User: Which surface of bacterial dTDP-4-dehydrorhamnose 3,5-epimerase does this 71-residue minibinder cover?

Target: MAAEAAASDARPEEFAVNVTAPSRFDGPVAEAFRKATSDRTPLFVPTVHYADDRGWSLMNQLQGVMSGDGQVNFSVQYPGVVKAWHRHTKQTDFWMCLVGHIKVGVLDQDSGRAWSIVIGEKRPGVVIIPPPLWHGAATVGNEQAGLLYYVTHAYDPANPDEERTPPDAFSGFPWHVEHR

Starting binder: SLKEKVNELALELMPHFFRRFVGSVSLSVSLSDDDEIELDSTIDSDEPEYVAQVVSEFHDALQDAFDDYLS

Predicted complex (target, then binder):
Amino acid sequence: MAAEAAASDARPEEFAVNVTAPSRFDGPVAEAFRKATSDRTPLFVPTVHYADDRGWSLMNQLQGVMSGDGQVNFSVQYPGVVKAWHRHTKQTDFWMCLVGHIKVGVLDQDSGRAWSIVIGEKRPGVVIIPPPLWHGAATVGNEQAGLLYYVTHAYDPANPDEERTPPDAFSGFPWHVEHR
Amino acid sequence: SLKEKVNELALELMPHFFRRFVGSVSLSVSLSDDDEIELDSTIDSDEPEYVAQVVSEFHDALQDAFDDYLS
Repeated sequence: MAAEAAASDARPEEFAVNVTAPSRFDGPVAEAFRKATSDRTPLFVPTVHYADDRGWSLMNQLQGVMSGDGQVNFSVQYPGVVKAWHRHTKQTDFWMCLVGHIKVGVLDQDSGRAWSIVIGEKRPGVVIIPPPLWHGAATVGNEQAGLLYYVTHAYDPANPDEERTPPDAFSGFPWHVEHR
Repeated sequence: SLKEKVNELALELMPHFFRRFVGSVSLSVSLSDDDEIELDSTIDSDEPEYVAQVVSEFHDALQDAFDDYLS
């Protein structure tokens, strides 16, 4: 039963034509985290909003997944920017887009599967990205995007858990908006 | 843990401070050995004083919430 790994290096350029959305998970983020990890797949968990006379607020979307080993980060991405591709061996990412919109791209190099989803103010929620999936973000539209993200392993500059490859490394992945 | 609580508070509070940006900002939240909230920020903006003020207000709110949790 040894040799399945070599076939899982299917040509990434070809499977970009079969890009689908991550499955939606309607339930606790902690369950989604376990499922994403077990299935080695990205998941989208819609945000539960509270609205009151102060406006809406985000209750702790990541209840049950955060620990002292992780880190909360925020980053702004200019219009036209694509920041991809990254992957980790241990770290799971939890991506939310608070300002504007991003297209999240995810790719499983072993299976050849690829996913994309646009998230942001008009589709609030978290995309869960388990290792070792390649991932990245493209800013959608002409406004900046604000990415709030939690990572399960804080960055260690002495021993970083990050691999990078250029955004065009997987030919045919649709980072740019196509005519609709 | 205390670090976990800081991460939870940061996630809850951050959306109330960072709704609109001019320029680029990168922000990481951590807890010092002395239980003080630390922010590592990089600001590249045409309105850097405005962004720095928002970061400072976020920092104060996070520190206050954490201090309240500890009391």

Reply: It covers an exposed strand and the hydrophobic patch beside it. The binder's first helix lies across target Leu62, Met66, Val72, Phe74 and Leu148, while its first strand pairs with the backbone of target Phe74 and Val76. Every structure and binding verdict here comes from computation, not experiment. Each mutant is compared with the parent, the best design so far.

User: Binder Leu11 rests against target Leu62, Met66 and Leu148. What happens with lysine in place of Leu11?

Reply: The mutant is predicted to bind far worse. No reliable pose emerges, probably because burying a charge among these hydrophobic side chains is costly.

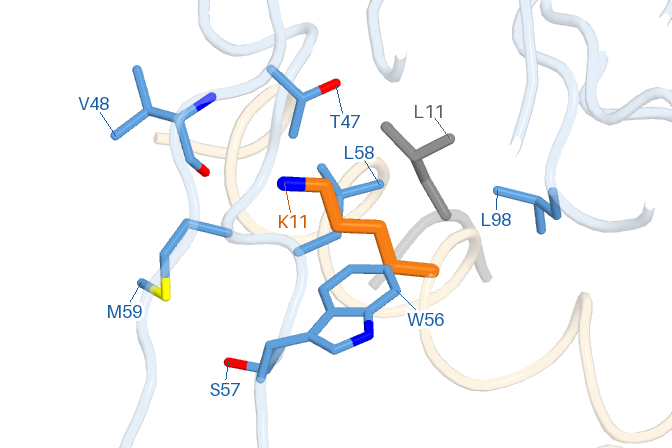
Lysine (orange) in place of Leu11 (gray), overlaid on the parent's pose near target Leu58, Met59 and Leu98 (blue). In every panel, a dashed line is a polar contact in that particular model; the text goes by what most predictions agree on, which may be fewer bonds.

User: Binder Asn7 hydrogen-bonds to the backbone of target Ser67 and Gly70 and touches Val72. What about glutamate in place of Asn7?

Reply: Predicted binding is far worse, with no dependable placement. Unlike asparagine, charged glutamate cannot donate hydrogen bonds to backbone carbonyls, which may explain the loss.

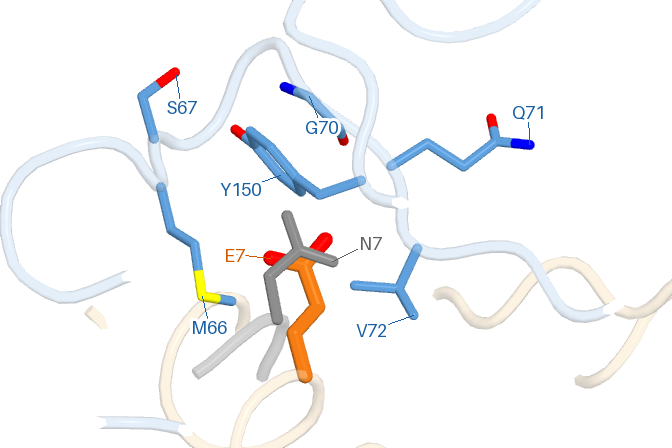
Glutamate in place of Asn7, with target Ser67, Gly70 and Val72.

User: And tryptophan in place of Leu11, the leucine beside target Leu62, Met66 and Leu148?

Reply: This mutant is predicted to bind far better and becomes the parent. Tryptophan keeps those contacts, reaches target Val72, Met96, Tyr149 and Tyr150, and hydrogen-bonds to Gln61. Its broad ring seems to fill a pocket that leucine only partly occupies.

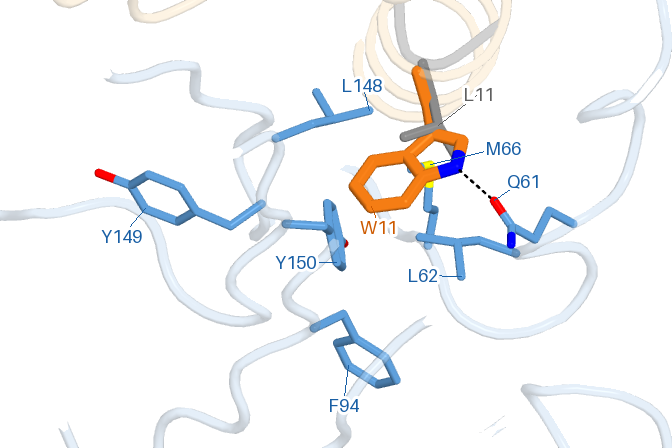
Tryptophan in place of Leu11, with target Gln61, Leu62, Met66 and Tyr150.

User: Binder Asn7 now touches target Tyr150 as well as making its backbone bonds. How does phenylalanine in place of Asn7 fare?

Reply: It is predicted to bind far worse. The ring lies against target Met66, Gly70, Gln71 and Val72, but that packing apparently cannot replace the lost hydrogen bonds.

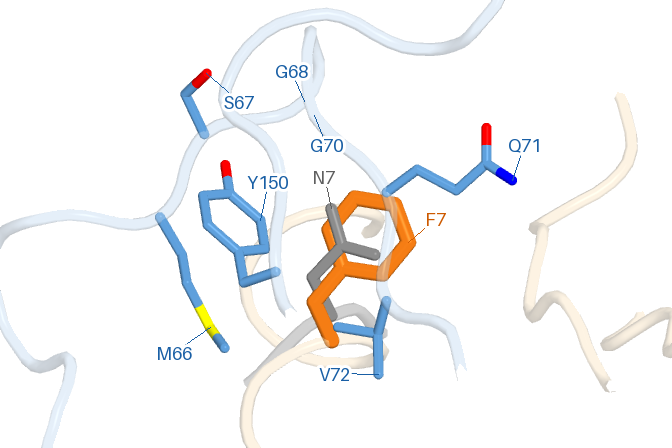
Phenylalanine in place of Asn7, with target Met66, Gly70 and Val72.

User: Binder Ser28 hydrogen-bonds to target Asn73. What does glutamine in place of Ser28 do?

Reply: Far worse binding is predicted. Glutamine only grazes target Gln71, and the Asn73 bond disappears, as do bonds from the binder's backbone to target Gln71 and Gln144. The longer side chain may unsettle the strand.

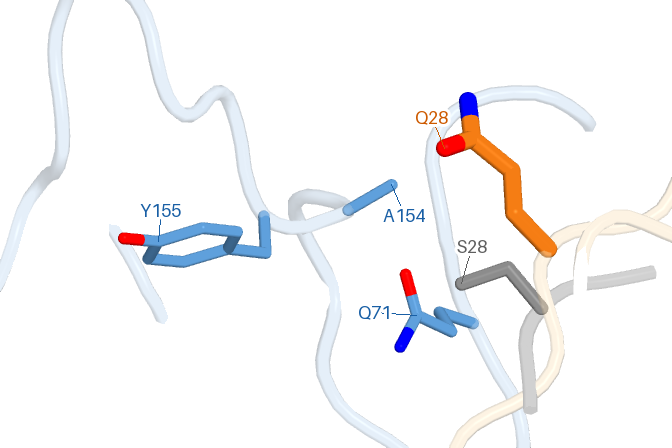
Glutamine in place of Ser28, with the parent overlaid on the mutant's pose near target Gln71, Ala154 and Tyr155.

User: What about tyrosine in place of Ser28, again opposite target Asn73?

Reply: That mutant is predicted to bind worse. Tyrosine touches target Asn73 without hydrogen-bonding to it, so its hydroxyl probably sits too far out.

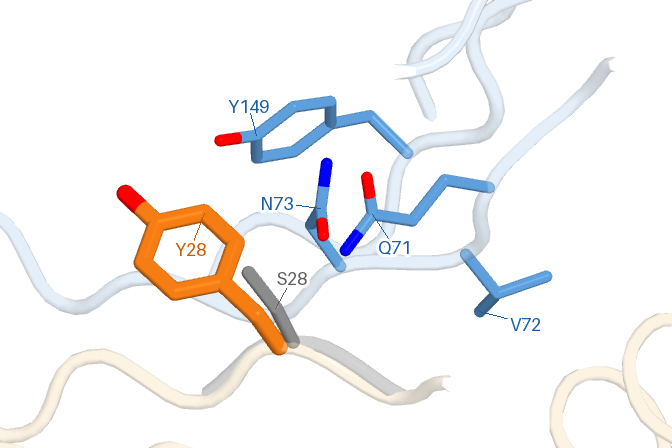
Tyrosine in place of Ser28, with target Gln71 and Asn73.

User: Consider glutamine in place of Glu4, glutamate in place of Ser24 and aspartate in place of Ser26. On the target, the old residues respectively touch Met66 and Ser67, contact Tyr78 with a backbone hydrogen bond, and skim Phe74 and Ser75.

Reply: Together they are predicted to bind better, and all three carry forward. Binder Gln4 keeps the same neighbors, Glu24 touches target Tyr78 without the bond, and binder Asp26 gains a hydrogen bond to target Ser75. That bond may help, but no mutation is isolated.

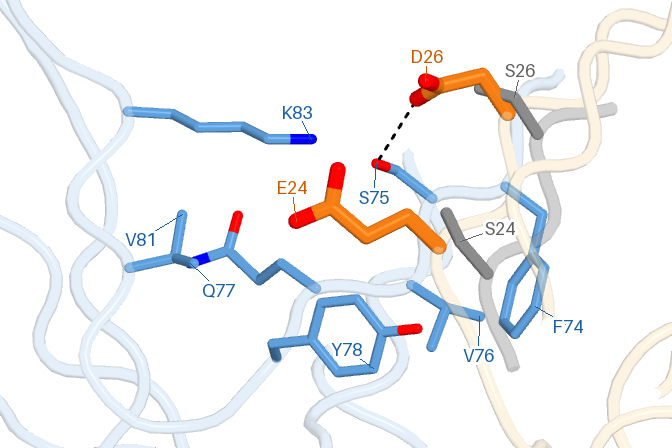
Glutamate in place of Ser24 and aspartate in place of Ser26, with target Ser75, Tyr78 and Lys83.

User: What of phenylalanine in place of Trp11, leucine in place of Phe21 and proline in place of Val25? The tryptophan fills the pocket, Phe21 touches target Phe74 and Val76, and binder Val25 pairs with target Val76.

Reply: The combination is predicted to bind far worse. The smaller ring loses target Val72, Tyr149 and Tyr150, and leucine loses target Val76. Proline, lacking a backbone NH, gives up the strand bond. Any of these could contribute.

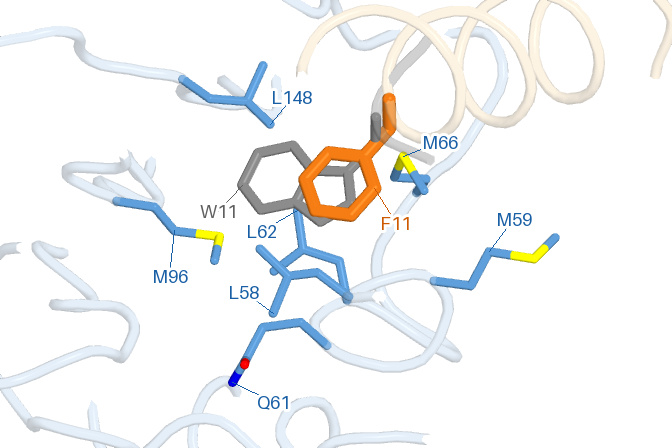
Phenylalanine in place of Trp11, with target Leu62, Met66 and Met96.

User: Binder Leu27 pairs backbone to backbone with target Phe74. How about glutamate in place of Leu27?

Reply: Predicted binding is far worse, and the pose is uncertain. Glutamate could make the same backbone bond, so the likely trouble is swapping a hydrophobic side chain for a charged one.

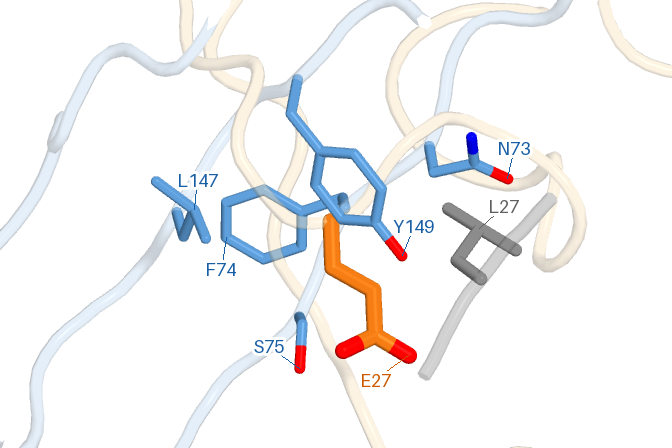
Glutamate in place of Leu27, overlaid on the parent's pose near target Asn73, Phe74 and Ser75.

User: Binder Ala10 touches target Val72. What changes with serine in place of Ala10?

Reply: Predicted binding stays about level, so the parent stands. Serine keeps the contact, presumably because it is nearly as small.

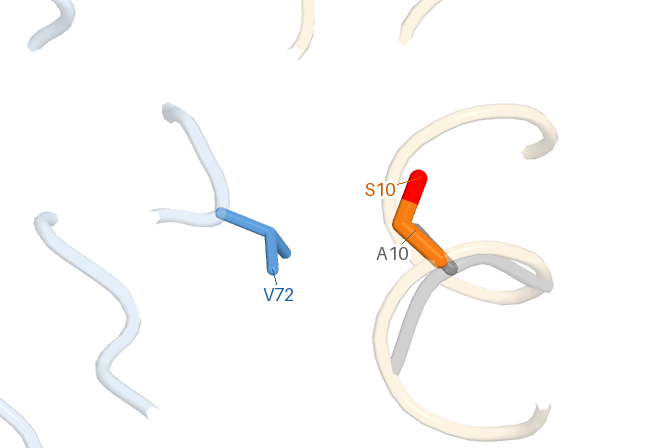
Serine in place of Ala10, with target Val72.

User: And tryptophan in place of Asn7, whose hydrogen bonds go to target Ser67 and Gly70?

Reply: It is predicted to bind about as well, and asparagine stays. Tryptophan preserves both bonds while lying against target Met66, Val72 and Tyr150. Its ring NH is a donor, which glutamate and phenylalanine lack, suggesting that donation matters more here than size.

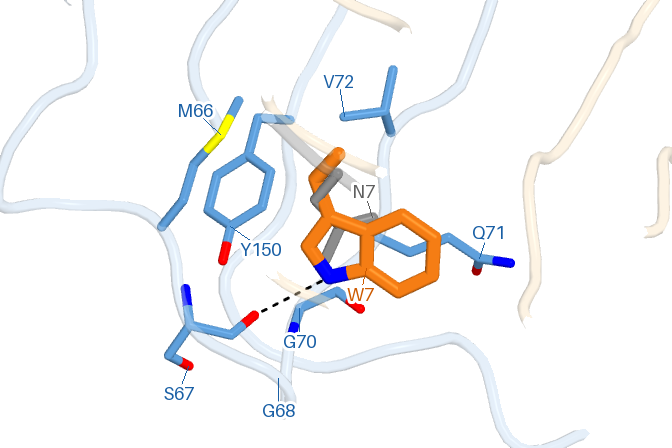
Tryptophan in place of Asn7, with target Ser67, Gly70 and Tyr150.

User: Take serine in place of Pro15, leucine in place of Phe18 and alanine in place of Val29. On the target, the proline touches Leu58 and Leu98, the phenylalanine touches Phe74, and the valine's backbone bonds to Gln71 and Val72.

Reply: Little change in binding is predicted, and none is kept. Serine loses target Leu98, leucine picks up target Leu98 and Gly146, and alanine still pairs with target Val72. Gains and losses may cancel.

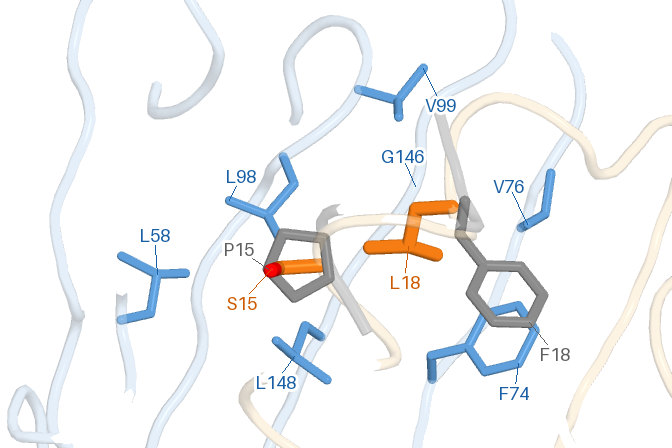
Leucine in place of Phe18 and serine in place of Pro15, with target Leu58, Phe74 and Leu98.

User: What about phenylalanine in place of Leu13, threonine in place of His16 and threonine in place of Ser28? The leucine has no steady contact, the histidine bonds to target Arg54's backbone, and the serine to target Asn73.

Reply: This mutant is predicted to bind worse. Binder Phe13 and Thr16 only brush target Arg54, while binder Thr28 retains its hydrogen bond. Losing the histidine's contacts may matter, though the effects cannot be separated.

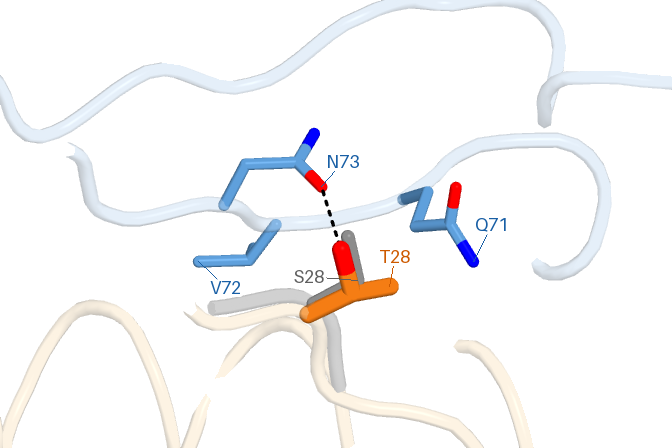
Threonine in place of Ser28, with target Gln71, Val72 and Asn73.

User: How about asparagine in place of Ser1, aspartate in place of Pro15 and leucine in place of Val29? On the target, the originals respectively skim Gly68, touch Leu58 and Leu98, and bond to Gln71 and Val72.

Reply: Far worse binding is predicted. Binder Asn1 remains peripheral, Asp15 loses target Leu98 but bonds to target Leu58's backbone, and binder Leu29 loses both strand bonds. A charge beside the hydrophobic patch or a loosened strand could be responsible.

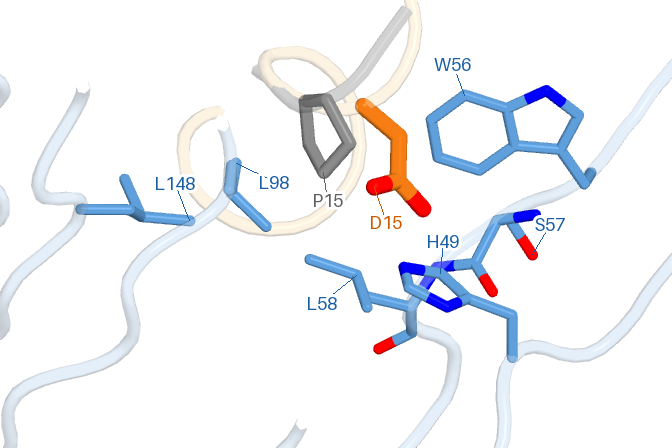
Aspartate in place of Pro15, with target Trp56, Leu58 and Leu98.

User: Consider glutamate in place of His16, serine in place of Leu27 and isoleucine in place of Ser45. The histidine contacts target Arg54 and Gly55, the leucine pairs with target Phe74, and the serine has no lasting contact.

Reply: The mutant is predicted to bind far worse and has no trustworthy pose. Losing binder Leu27 is a plausible cause, given the glutamate result there, but the other mutations may contribute.

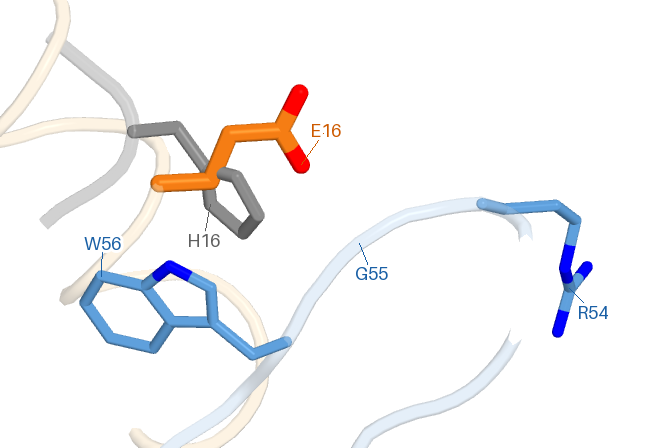
Glutamate in place of His16, with target Arg54, Gly55 and Trp56.

User: Binder Phe18 leans on target Phe74. What does alanine in place of Phe18 do?

Reply: It is predicted to bind better and becomes the parent. Alanine touches both target Phe74 and Leu98. Binder Arg19 and Asp26 gain salt bridges to target Glu121 and Lys83 respectively, and binder Phe21's backbone bonds to target Gln144. Removing bulk may let the helix settle, although the Arg19 bridge also appears in mutants that bring no gain.

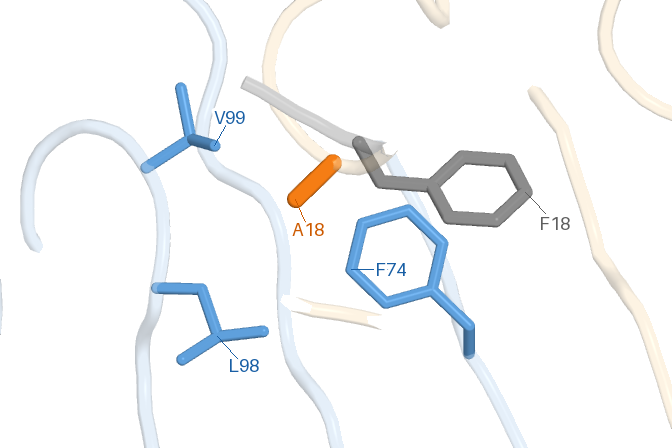
Alanine in place of Phe18, with target Phe74, Leu98 and Val99.

User: Binder Glu36 makes no regular target contact. What about aspartate in place of Glu36?

Reply: Predicted binding is essentially unchanged, so glutamate stays. Aspartate carries the same charge and also lies off the interface, which probably explains the result.

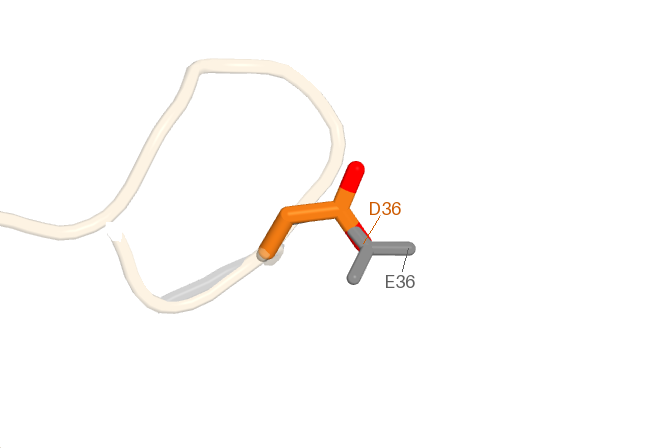
Aspartate in place of Glu36, with no target residue near enough to draw.

User: Which design ranks highest overall?

Reply: The one carrying Gln4, Trp11, Ala18, Glu24 and Asp26. It is predicted to bind far better than the start, with a confidently modelled interface.

Its sequence: SLKQKVNELAWELMPHFARRFVGEVDLSVSLSDDDEIELDSTIDSDEPEYVAQVVSEFHDALQDAFDDYLS

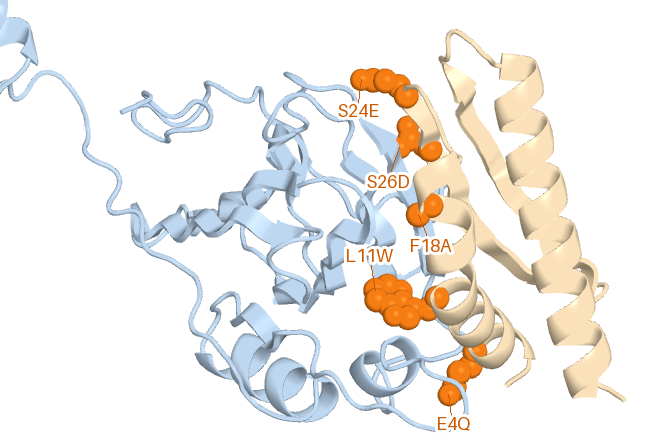
The whole complex, with the target pale blue, the binder pale orange and side chains that differ from the start as orange spheres.

User: What does this target want from a binder?

Reply: On the binder's helix, the predictions favor tryptophan at 11 to fill the hydrophobic pocket, a hydrogen-bond donor at 7 for the backbone of target Ser67 and Gly70, and small alanine at 18. On its strand, they favor intact backbone pairing at 25, 27 and 29, leucine at 27, and serine at 28 facing target Asn73. Binder Gln4, Glu24 and Asp26 are supported only as a group. The predictions disfavor lysine at 11, glutamate at 27, side chains that cannot donate at 7, and long or bulky ones at 28.